The target was a DUF3310 domain-containing protein from Jeotgalibaca porci. Its site was a largely helical surface with adjoining loops, and the binder was an antibody Fv.

Target sequence: MALVENDMINQPLHYVGEQGLEVEVVLQNFIPRYEDPYVGHRIASAIEYLLRSPLKNGQQDIEKARKNLDQALVYMEAIE

Starting design: VH: QVQLVQSGAEMKKPGSSVKVSCKASGGTSYYSRIDWVRQAPGQGLEWMGGINLNLGTPKYAEKFQGRLTITADRATNTAYMELSSLRFEDTAIYYCARLLFKLGPDRFKIYWGQGTLVTVSS VL: DIVMTQSPLSLPVTPGEPASISCRSNQSKGLKKPVFPVNWYLQRPGQSPQVLIYFTDDRAPGVPDRFSGSGSGTDFTLKISRVEAEDVGVYYCMQEFKGKITFGPGTKVDIK

Modelled complex:
Amino acid sequence: MALVENDMINQPLHYVGEQGLEVEVVLQNFIPRYEDPYVGHRIASAIEYLLRSPLKNGQQDIEKARKNLDQALVYMEAIE
Amino acid sequence: QVQLVQSGAEMKKPGSSVKVSCKASGGTSYYSRIDWVRQAPGQGLEWMGGINLNLGTPKYAEKFQGRLTITADRATNTAYMELSSLRFEDTAIYYCARLLFKLGPDRFKIYWGQGTLVTVSS
Amino acid sequence: DIVMTQSPLSLPVTPGEPASISCRSNQSKGLKKPVFPVNWYLQRPGQSPQVLIYFTDDRAPGVPDRFSGSGSGTDFTLKISRVEAEDVGVYYCMQEFKGKITFGPGTKVDIK
Repeated sequence: MALVENDMINQPLHYVGEQGLEVEVVLQNFIPRYEDPYVGHRIASAIEYLLRSPLKNGQQDIEKARKNLDQALVYMEAIE
Repeated sequence: QVQLVQSGAEMKKPGSSVKVSCKASGGTSYYSRIDWVRQAPGQGLEWMGGINLNLGTPKYAEKFQGRLTITADRATNTAYMELSSLRFEDTAIYYCARLLFKLGPDRFKIYWGQGTLVTVSS
Repeated sequence: DIVMTQSPLSLPVTPGEPASISCRSNQSKGLKKPVFPVNWYLQRPGQSPQVLIYFTDDRAPGVPDRFSGSGSGTDFTLKISRVEAEDVGVYYCMQEFKGKITFGPGTKVDIK
């Protein structure tokens, strides 16, 4: 298959779902809804860690997701 | 490798308009935004506005509202700024800067273009 | 609208010595928690700006570890542990808040 220029098929297995849905596609669809890019970045990072956890770092990735969510809340409080 | 290449220097008269391009290449991402920042001779950096390349919705600094139009062409991954009713004090180097998010390590990246000198004189 | 200040505005340095630059934001008062993050940029003579630090204290890839950032409340600091000749230029802090980007006035670092 000549899909060399399409980076979406070169994603690590831990970013590809059982039916081929990729984490990057999910993030592209939802993260731009966050008006503030620093909040968006932290939310996106948390989602990435949560979805990759079973095939990569397990509980450690859950802890990383939690830290990103905590930081997102700090930013959101500052924006208020 | 991510690169931002801007259009060349411009010589303009007062009252005219200038359009500057910023072509982004390289770097896969799920979020990309281009901001425009200018620097008058001997002065600091001044944010003018920006555009989210994923959504195409521009934002403007209040100072430039009404004179500045920011657009993007997603097919060519190029952002544009057009500044109208040029004055002598609009003489500056105009930079584009790209904010992008990507998966994996190094998730949050900022890159700057080479700058475009716009000189407004009679 | 945020106002960013920097201190000092001019910083003559001797190579090998430490340097420190302060940045202050007038972002909304009354916050007890860490404030919104600041980025630091270096503009070397005749060049475009480059990012040194984002999120107050995260070094950008390829930036030497002699650069470090920190912040508490509305006050942020960039430190250079041992200044080198290539570190001359103008340092800007920047904060993005509620969709607006504001730069500090810049700190010119130069060799004595």

All structures and outcomes were computed, with designs judged on their predicted interfaces rather than by experiment. Numbering is sequential along each chain. Binder residues are marked heavy or light, and unmarked residues belong to the target.

## Candidate 1

Heavy F108L replaced a CDR-H3 ring lying against Y38 and H41. The candidate outperformed the starting design in silico and became the working design. Leucine kept the H41 contact, and light D58 gained a salt bridge to R42. A smaller aliphatic side chain may have let neighbouring loops settle more favourably.

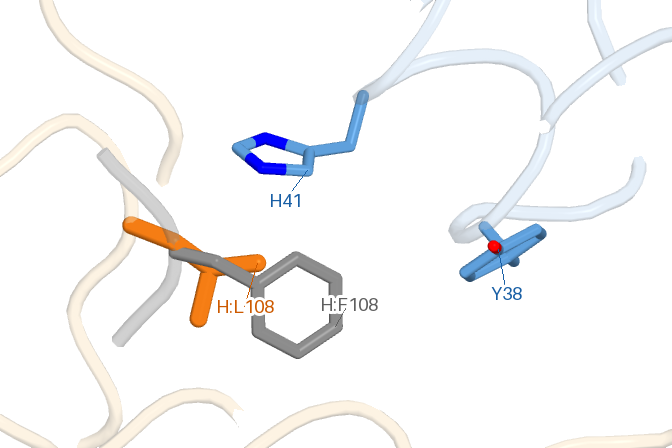
Heavy F108L beside Y38 and H41, with the old side chain gray, the new one orange and target residues blue. These views use one predicted model apiece and draw its polar contacts as dashes; only those that persist from model to model count as bonds in the text.

## Candidate 2

Light F55L altered a CDR-L2 residue that also packed on Y38 and H41. It scored below the working design. Leucine reached only Y38, and the bridge to R42 disappeared, suggesting that the ring was needed to span this patch.

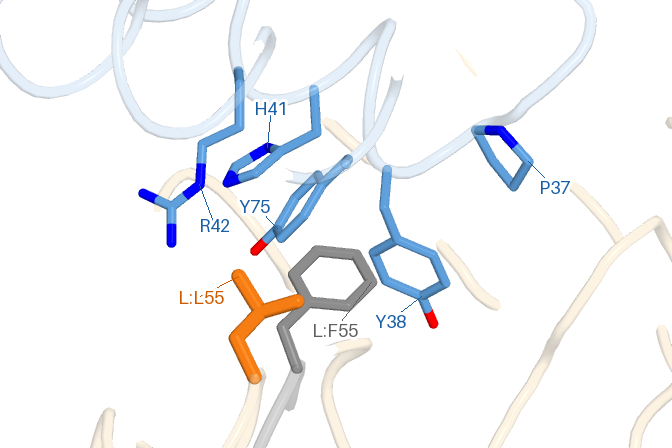
Light F55L near Y38, H41 and R42.

## Candidate 3

Heavy Y31W enlarged a CDR-H1 residue resting on P32. The candidate scored about level and was not kept. Tryptophan contacted I31 and P37 and hydrogen-bonded to the Y34 backbone, but heavy F101 lost I31, perhaps cancelling the gain.

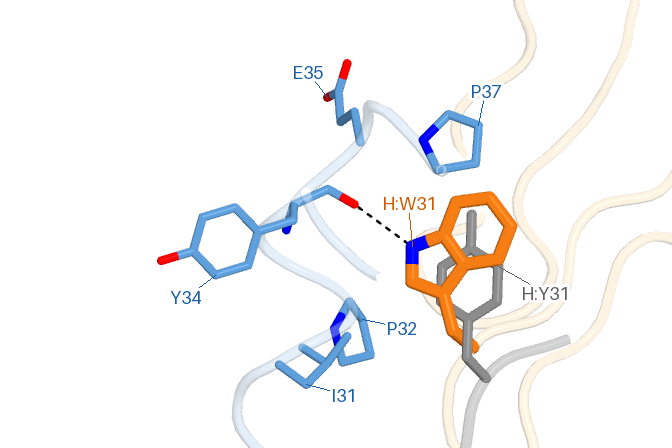
Heavy Y31W among I31, P32, Y34 and P37.

## Candidate 4

Heavy Y30V, L103D and L108F were combined with light F55W. Heavy Y30 had covered L27, Q28, I31 and A44, and heavy L103 had touched Y15, E24 and E48. Heavy L108 and light F55 shared H41.

The set scored far below the working design. In a shifted pose, valine retained only L27 and I31, and the restored phenylalanine found no stable contact. Aspartate scarcely reached E48 and was plausibly repelled by this acidic patch.

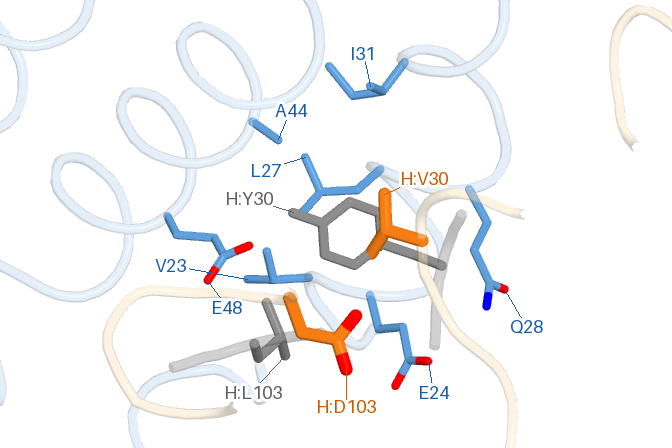
Heavy Y30V and L103D near E24, L27, I31 and E48.

## Candidate 5

Heavy L103R and light E96R placed arginines where leucine had touched Y15, E24 and E48, and glutamate had touched P37. The pair outperformed the working design in silico and was carried forward.

The pose moved, with heavy R103 forming a salt bridge to E22 and light R96 packing on P37 and Y38. Heavy Y31 gained a hydrogen bond to the Y34 backbone. Added positive charge probably suited the acidic surface, although the mutations were not tested separately.

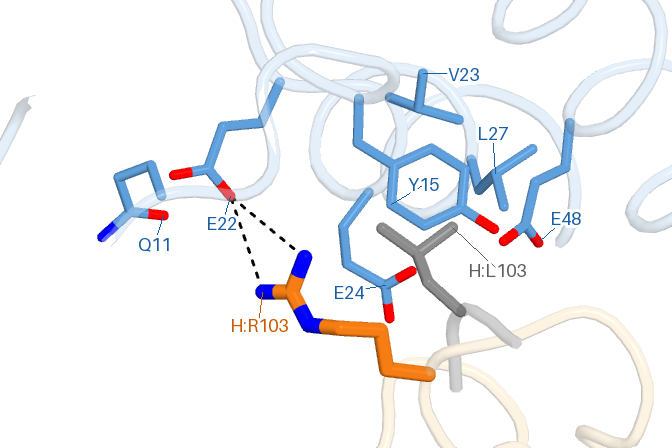
Heavy L103R near Y15, E22, E24 and E48.

## Candidate 6

Heavy L108H changed a residue now touching both Y38 and H41, while light N39Y enlarged one that only grazed Y38. This candidate underperformed by a wide margin in silico. Histidine hydrogen-bonded to H41, but the binder shifted and heavy Y30 lost L27, I31 and P32. The polar gain apparently could not repay that lost packing.

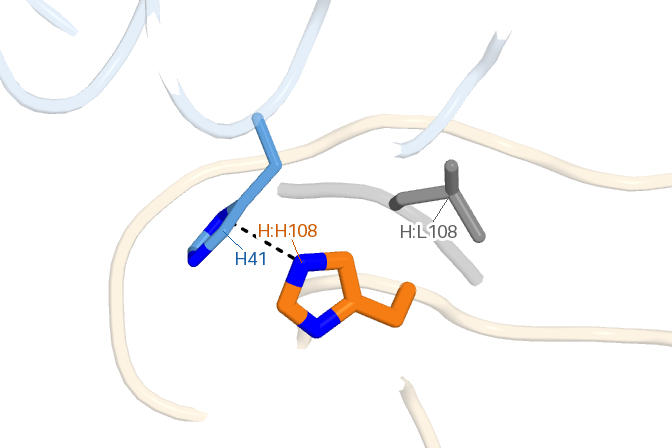
Heavy L108H beside H41, with the old binder laid onto the new pose.

## Candidate 7

Heavy N54K and G104R accompanied light L31N and P37S. Heavy N54 had touched P32, heavy G104 had skimmed E48, light L31 had met A78, and light P37 had packed on Y38 and Y75.

The result scored far below the working design, and no binding arrangement could be predicted reliably. Replacing glycine and proline may have reshaped the loops, but no single cause could be assigned.

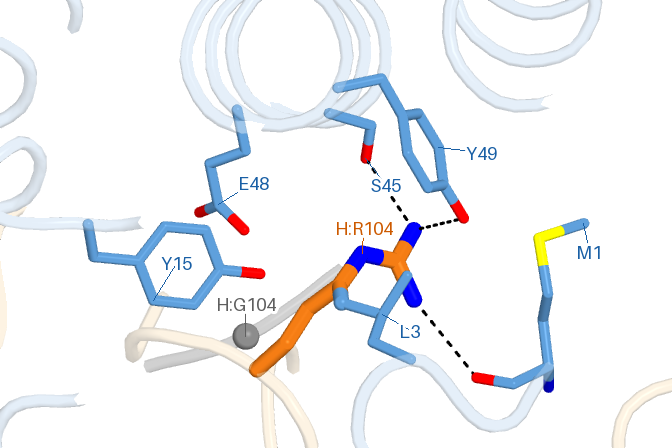
Heavy G104R near Y15, S45, E48 and Y49.

## Candidate 8

The mutations were heavy N52M, P105A and R107I, with light F36I. Heavy N52 had hydrogen-bonded to the E35 backbone, and heavy P105 had engaged S45, E48 and Y49. Heavy R107 had formed a salt bridge with E48, while light F36 had covered V74, Y75 and A78.

The candidate heavily underperformed in silico, leaving its placement uncertain. Removing polar anchors and an aromatic ring together was probably too disruptive.

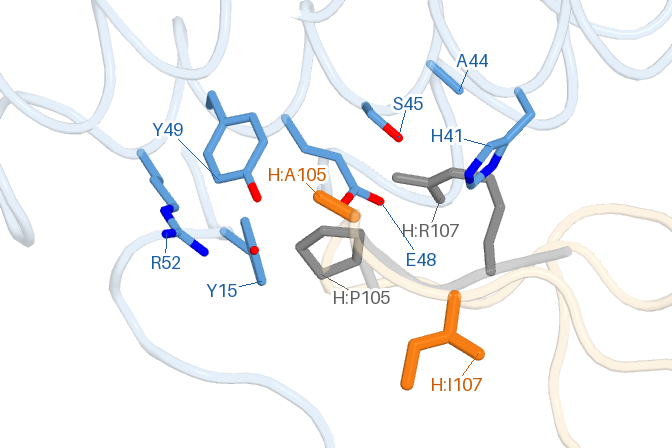
Heavy P105A and R107I near H41, S45, E48 and Y49.

## Candidate 9

Heavy P105A and L108S were joined by light K33L and F97L. The proline had engaged S45, E48 and Y49, the leucine Y38 and H41, and the phenylalanine A78, while the lysine had no lasting contact. This combination scored far below the working design and yielded no dependable pose. Trimming several packing residues may have left too little support.

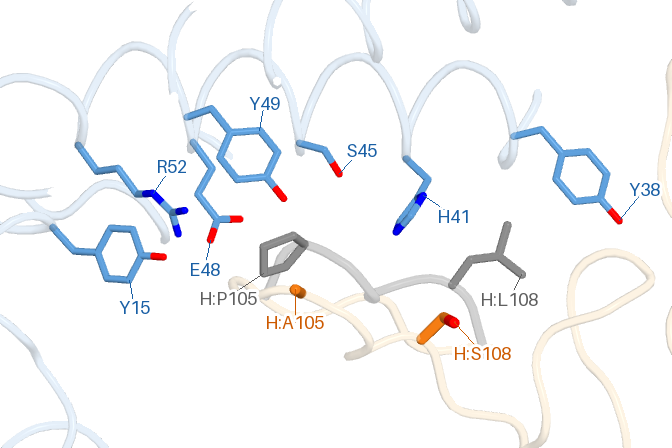
Heavy P105A and L108S near Y38, H41, E48 and Y49.

## Candidate 10

Heavy F101M replaced the CDR-H3 ring packed against I31, P37, G40 and H41. It underperformed sharply in silico. Methionine kept all but I31, while heavy Y30 lost P32 and heavy L108 lost Y38. With these neighbours, the flexible side chain seemingly supported the surrounding packing less well.

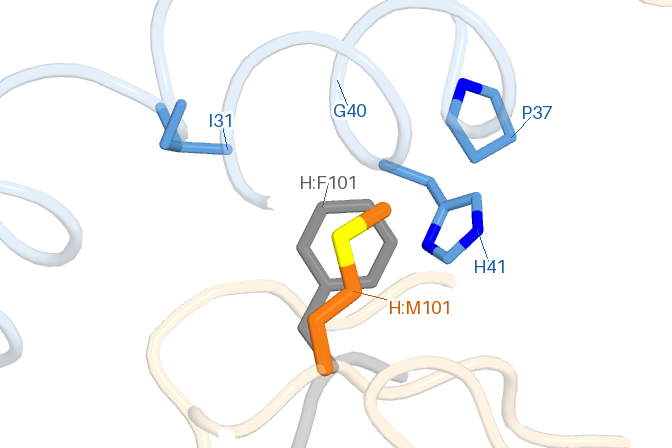
Heavy F101M among I31, P37, G40 and H41.

## Candidate 11

Light P34V changed a CDR-L1 residue with no persistent target contact. It scored on a par with the working design and was set aside. Valine brushed V74 and A78 while light L31 lost A78, apparently an even trade at the edge of the site.

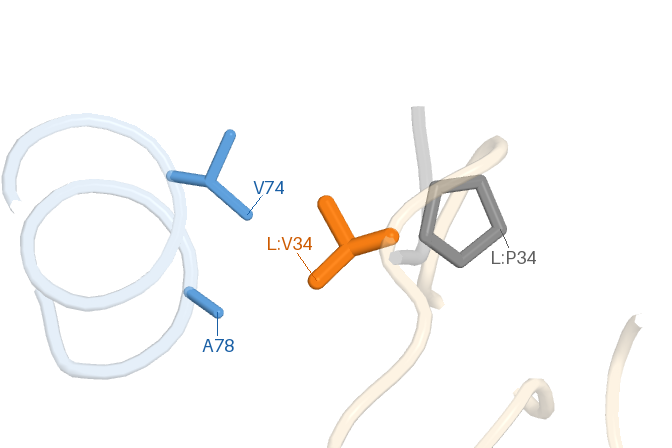
Light P34V near V74 and A78.

## Candidate 12

Heavy Y31R and F101H were combined with light F97L and K98Q. Heavy Y31 had packed on I31, P32, Y34 and P37 and hydrogen-bonded to the backbone from Y34 to D36. Heavy F101 had touched I31, P37, G40 and H41, and both light residues had met A78.

The candidate scored far below the working design. The new arginine and leucine made no lasting contact, histidine lay on H41 and A44, and heavy R107 lost its bridge to E48. Polar replacements probably suited the hydrophobic I31 and P37 patch poorly.

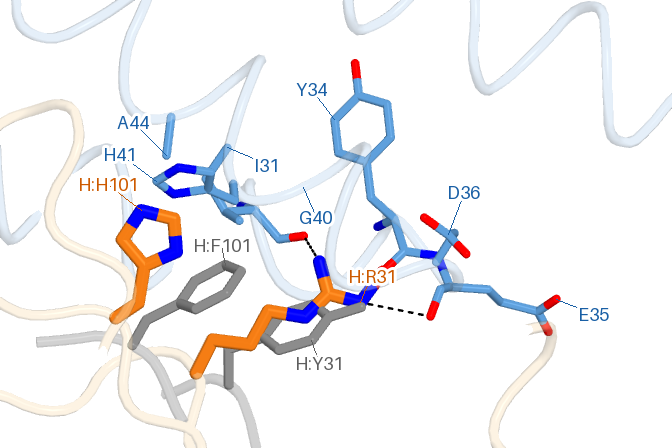
Heavy Y31R and F101H near I31, Y34, H41 and A44.

## Candidate 13

Heavy R33I, F101M and L108I came with light K98G. Heavy R33 had formed a salt bridge with E35, and heavy F101 had packed on I31, P37, G40 and H41. Heavy L108 had touched Y38 and H41, and light K98 had touched A78.

Together they outperformed the working design in silico, and all were kept. Heavy I33 packed on P37, heavy K59 took over the E35 bridge, and heavy I108 held H41. Heavy M101 now retained I31, unlike in candidate 10. Its fit evidently depended on the accompanying mutations, none of which could be credited alone.

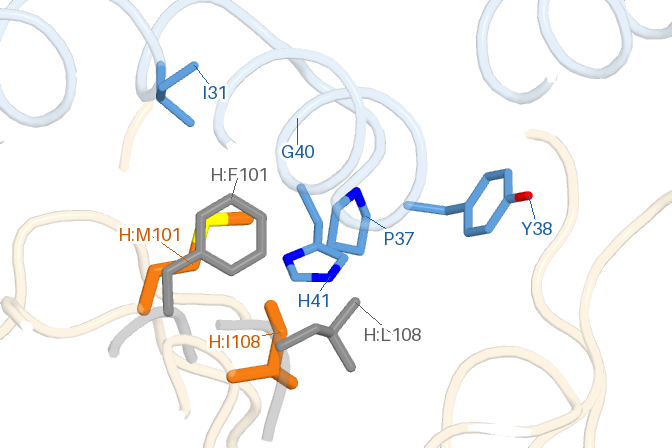
Heavy F101M and L108I among I31, P37, Y38, G40 and H41.

## Candidate 14

Heavy Y30R, Y31L and R107Y were combined with light K33R. The tyrosines had lined the stretch from L27 to P37, heavy R107 had engaged H41, A44, S45 and E48, and light K33 had grazed A78.

The set scored far below the working design. Heavy R30 made salt bridges to E24 and E48, but heavy L31 kept only P37 and heavy Y107 only H41. The new charge pairs apparently did not offset the lost packing and hydrogen bonds.

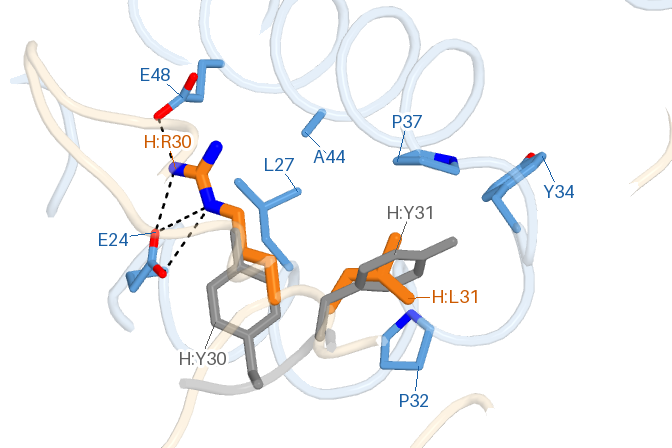
Heavy Y30R and Y31L near E24, L27, P37 and E48.

## Candidate 15

Heavy R103L reverted the arginine paired with E22, and light F97L replaced a ring resting on I79. The pair underperformed in silico. Heavy L103 returned to Y15, E24 and E48 without a salt bridge, and light L97 scarcely reached I79. Either loss could have contributed.

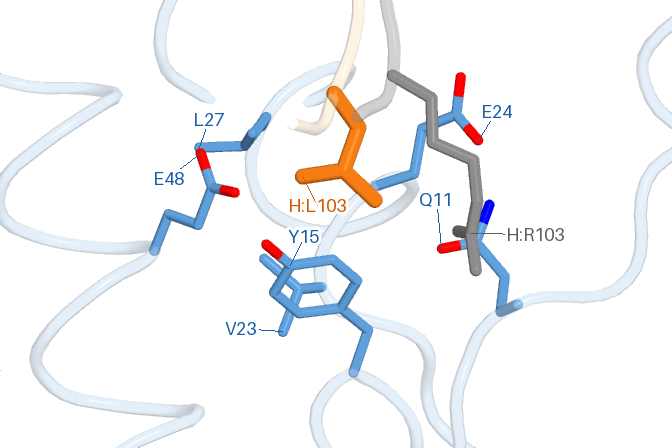
Heavy R103L near Y15, E24 and E48, with the old binder laid onto the new pose.

## Candidate 16

Heavy Y30N and R107K accompanied light D58G and F97N. Heavy Y30 had covered L27, Q28, I31 and P32, and light F97 had met I79. Heavy R107 and light D58 had formed salt bridges with E48 and R42, respectively.

This candidate scored far below the working design. All the replacements made marginal contact at best. Lysine preserved the charge but not the bonds to H41, S45 and E48, suggesting that arginine's broad guanidinium group mattered.

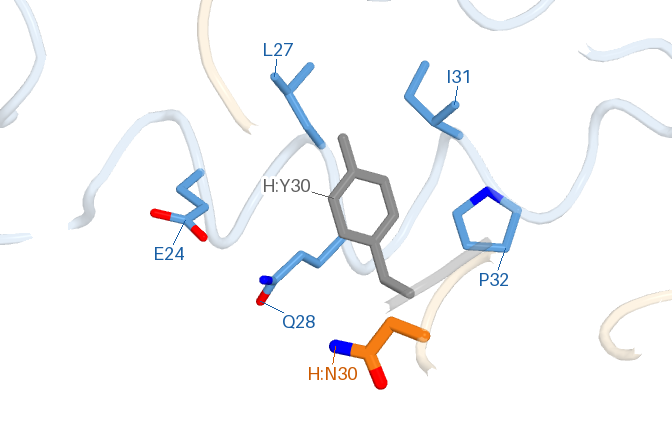
Heavy Y30N near L27, Q28, I31 and P32.

## Candidate 17

Heavy R103L, at the residue touching E22 and E24, was paired with light P34V, at a position without stable contact. The candidate underperformed markedly in silico. Leucine kept only E24, and valine stayed clear of the target. Because light P34V had been neutral in an earlier design, losing the arginine was the likelier cause.

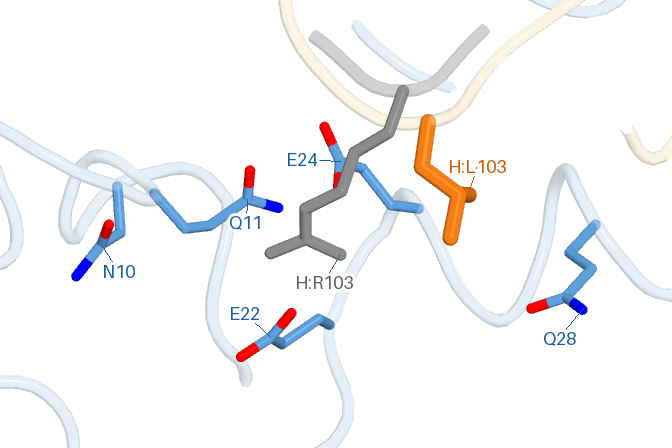
Heavy R103L near E22 and E24.

## Final design

Candidate 13 was the best overall, scoring far above the starting design with a confidently predicted interface. It carried heavy R33I, F101M, L103R and F108I, with light E96R and K98G.

Final sequence: VH: QVQLVQSGAEMKKPGSSVKVSCKASGGTSYYSIIDWVRQAPGQGLEWMGGINLNLGTPKYAEKFQGRLTITADRATNTAYMELSSLRFEDTAIYYCARLLMKRGPDRIKIYWGQGTLVTVSS VL: DIVMTQSPLSLPVTPGEPASISCRSNQSKGLKKPVFPVNWYLQRPGQSPQVLIYFTDDRAPGVPDRFSGSGSGTDFTLKISRVEAEDVGVYYCMQRFGGKITFGPGTKVDIK

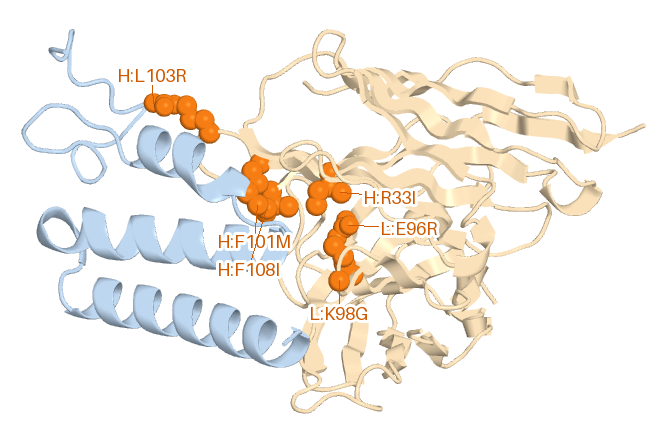
The final complex, with the target pale blue, the binder pale orange and side chains that differ from the start as orange spheres.

The predictions favoured hydrophobic packing across I31, P32, P37, Y38 and H41, flanked by complementary charges. Aromatic residues at heavy 30 and 31 and light 55 covered much of that surface, with leucine or isoleucine preferred at heavy 108. Heavy 101 needed a large nonpolar side chain, and methionine was favoured only alongside other mutations. Phenylalanines at light 36 and 97 covered the patch around I79.

Arginines at heavy 103 and 107 suited E22 and E48, while heavy K59 paired with E35 and light D58 with R42. The predictions argued against shrinking light F55 and, mostly from combined mutations, against removing those arginines, placing an acid at heavy 103, or trading established packing for new polar contacts.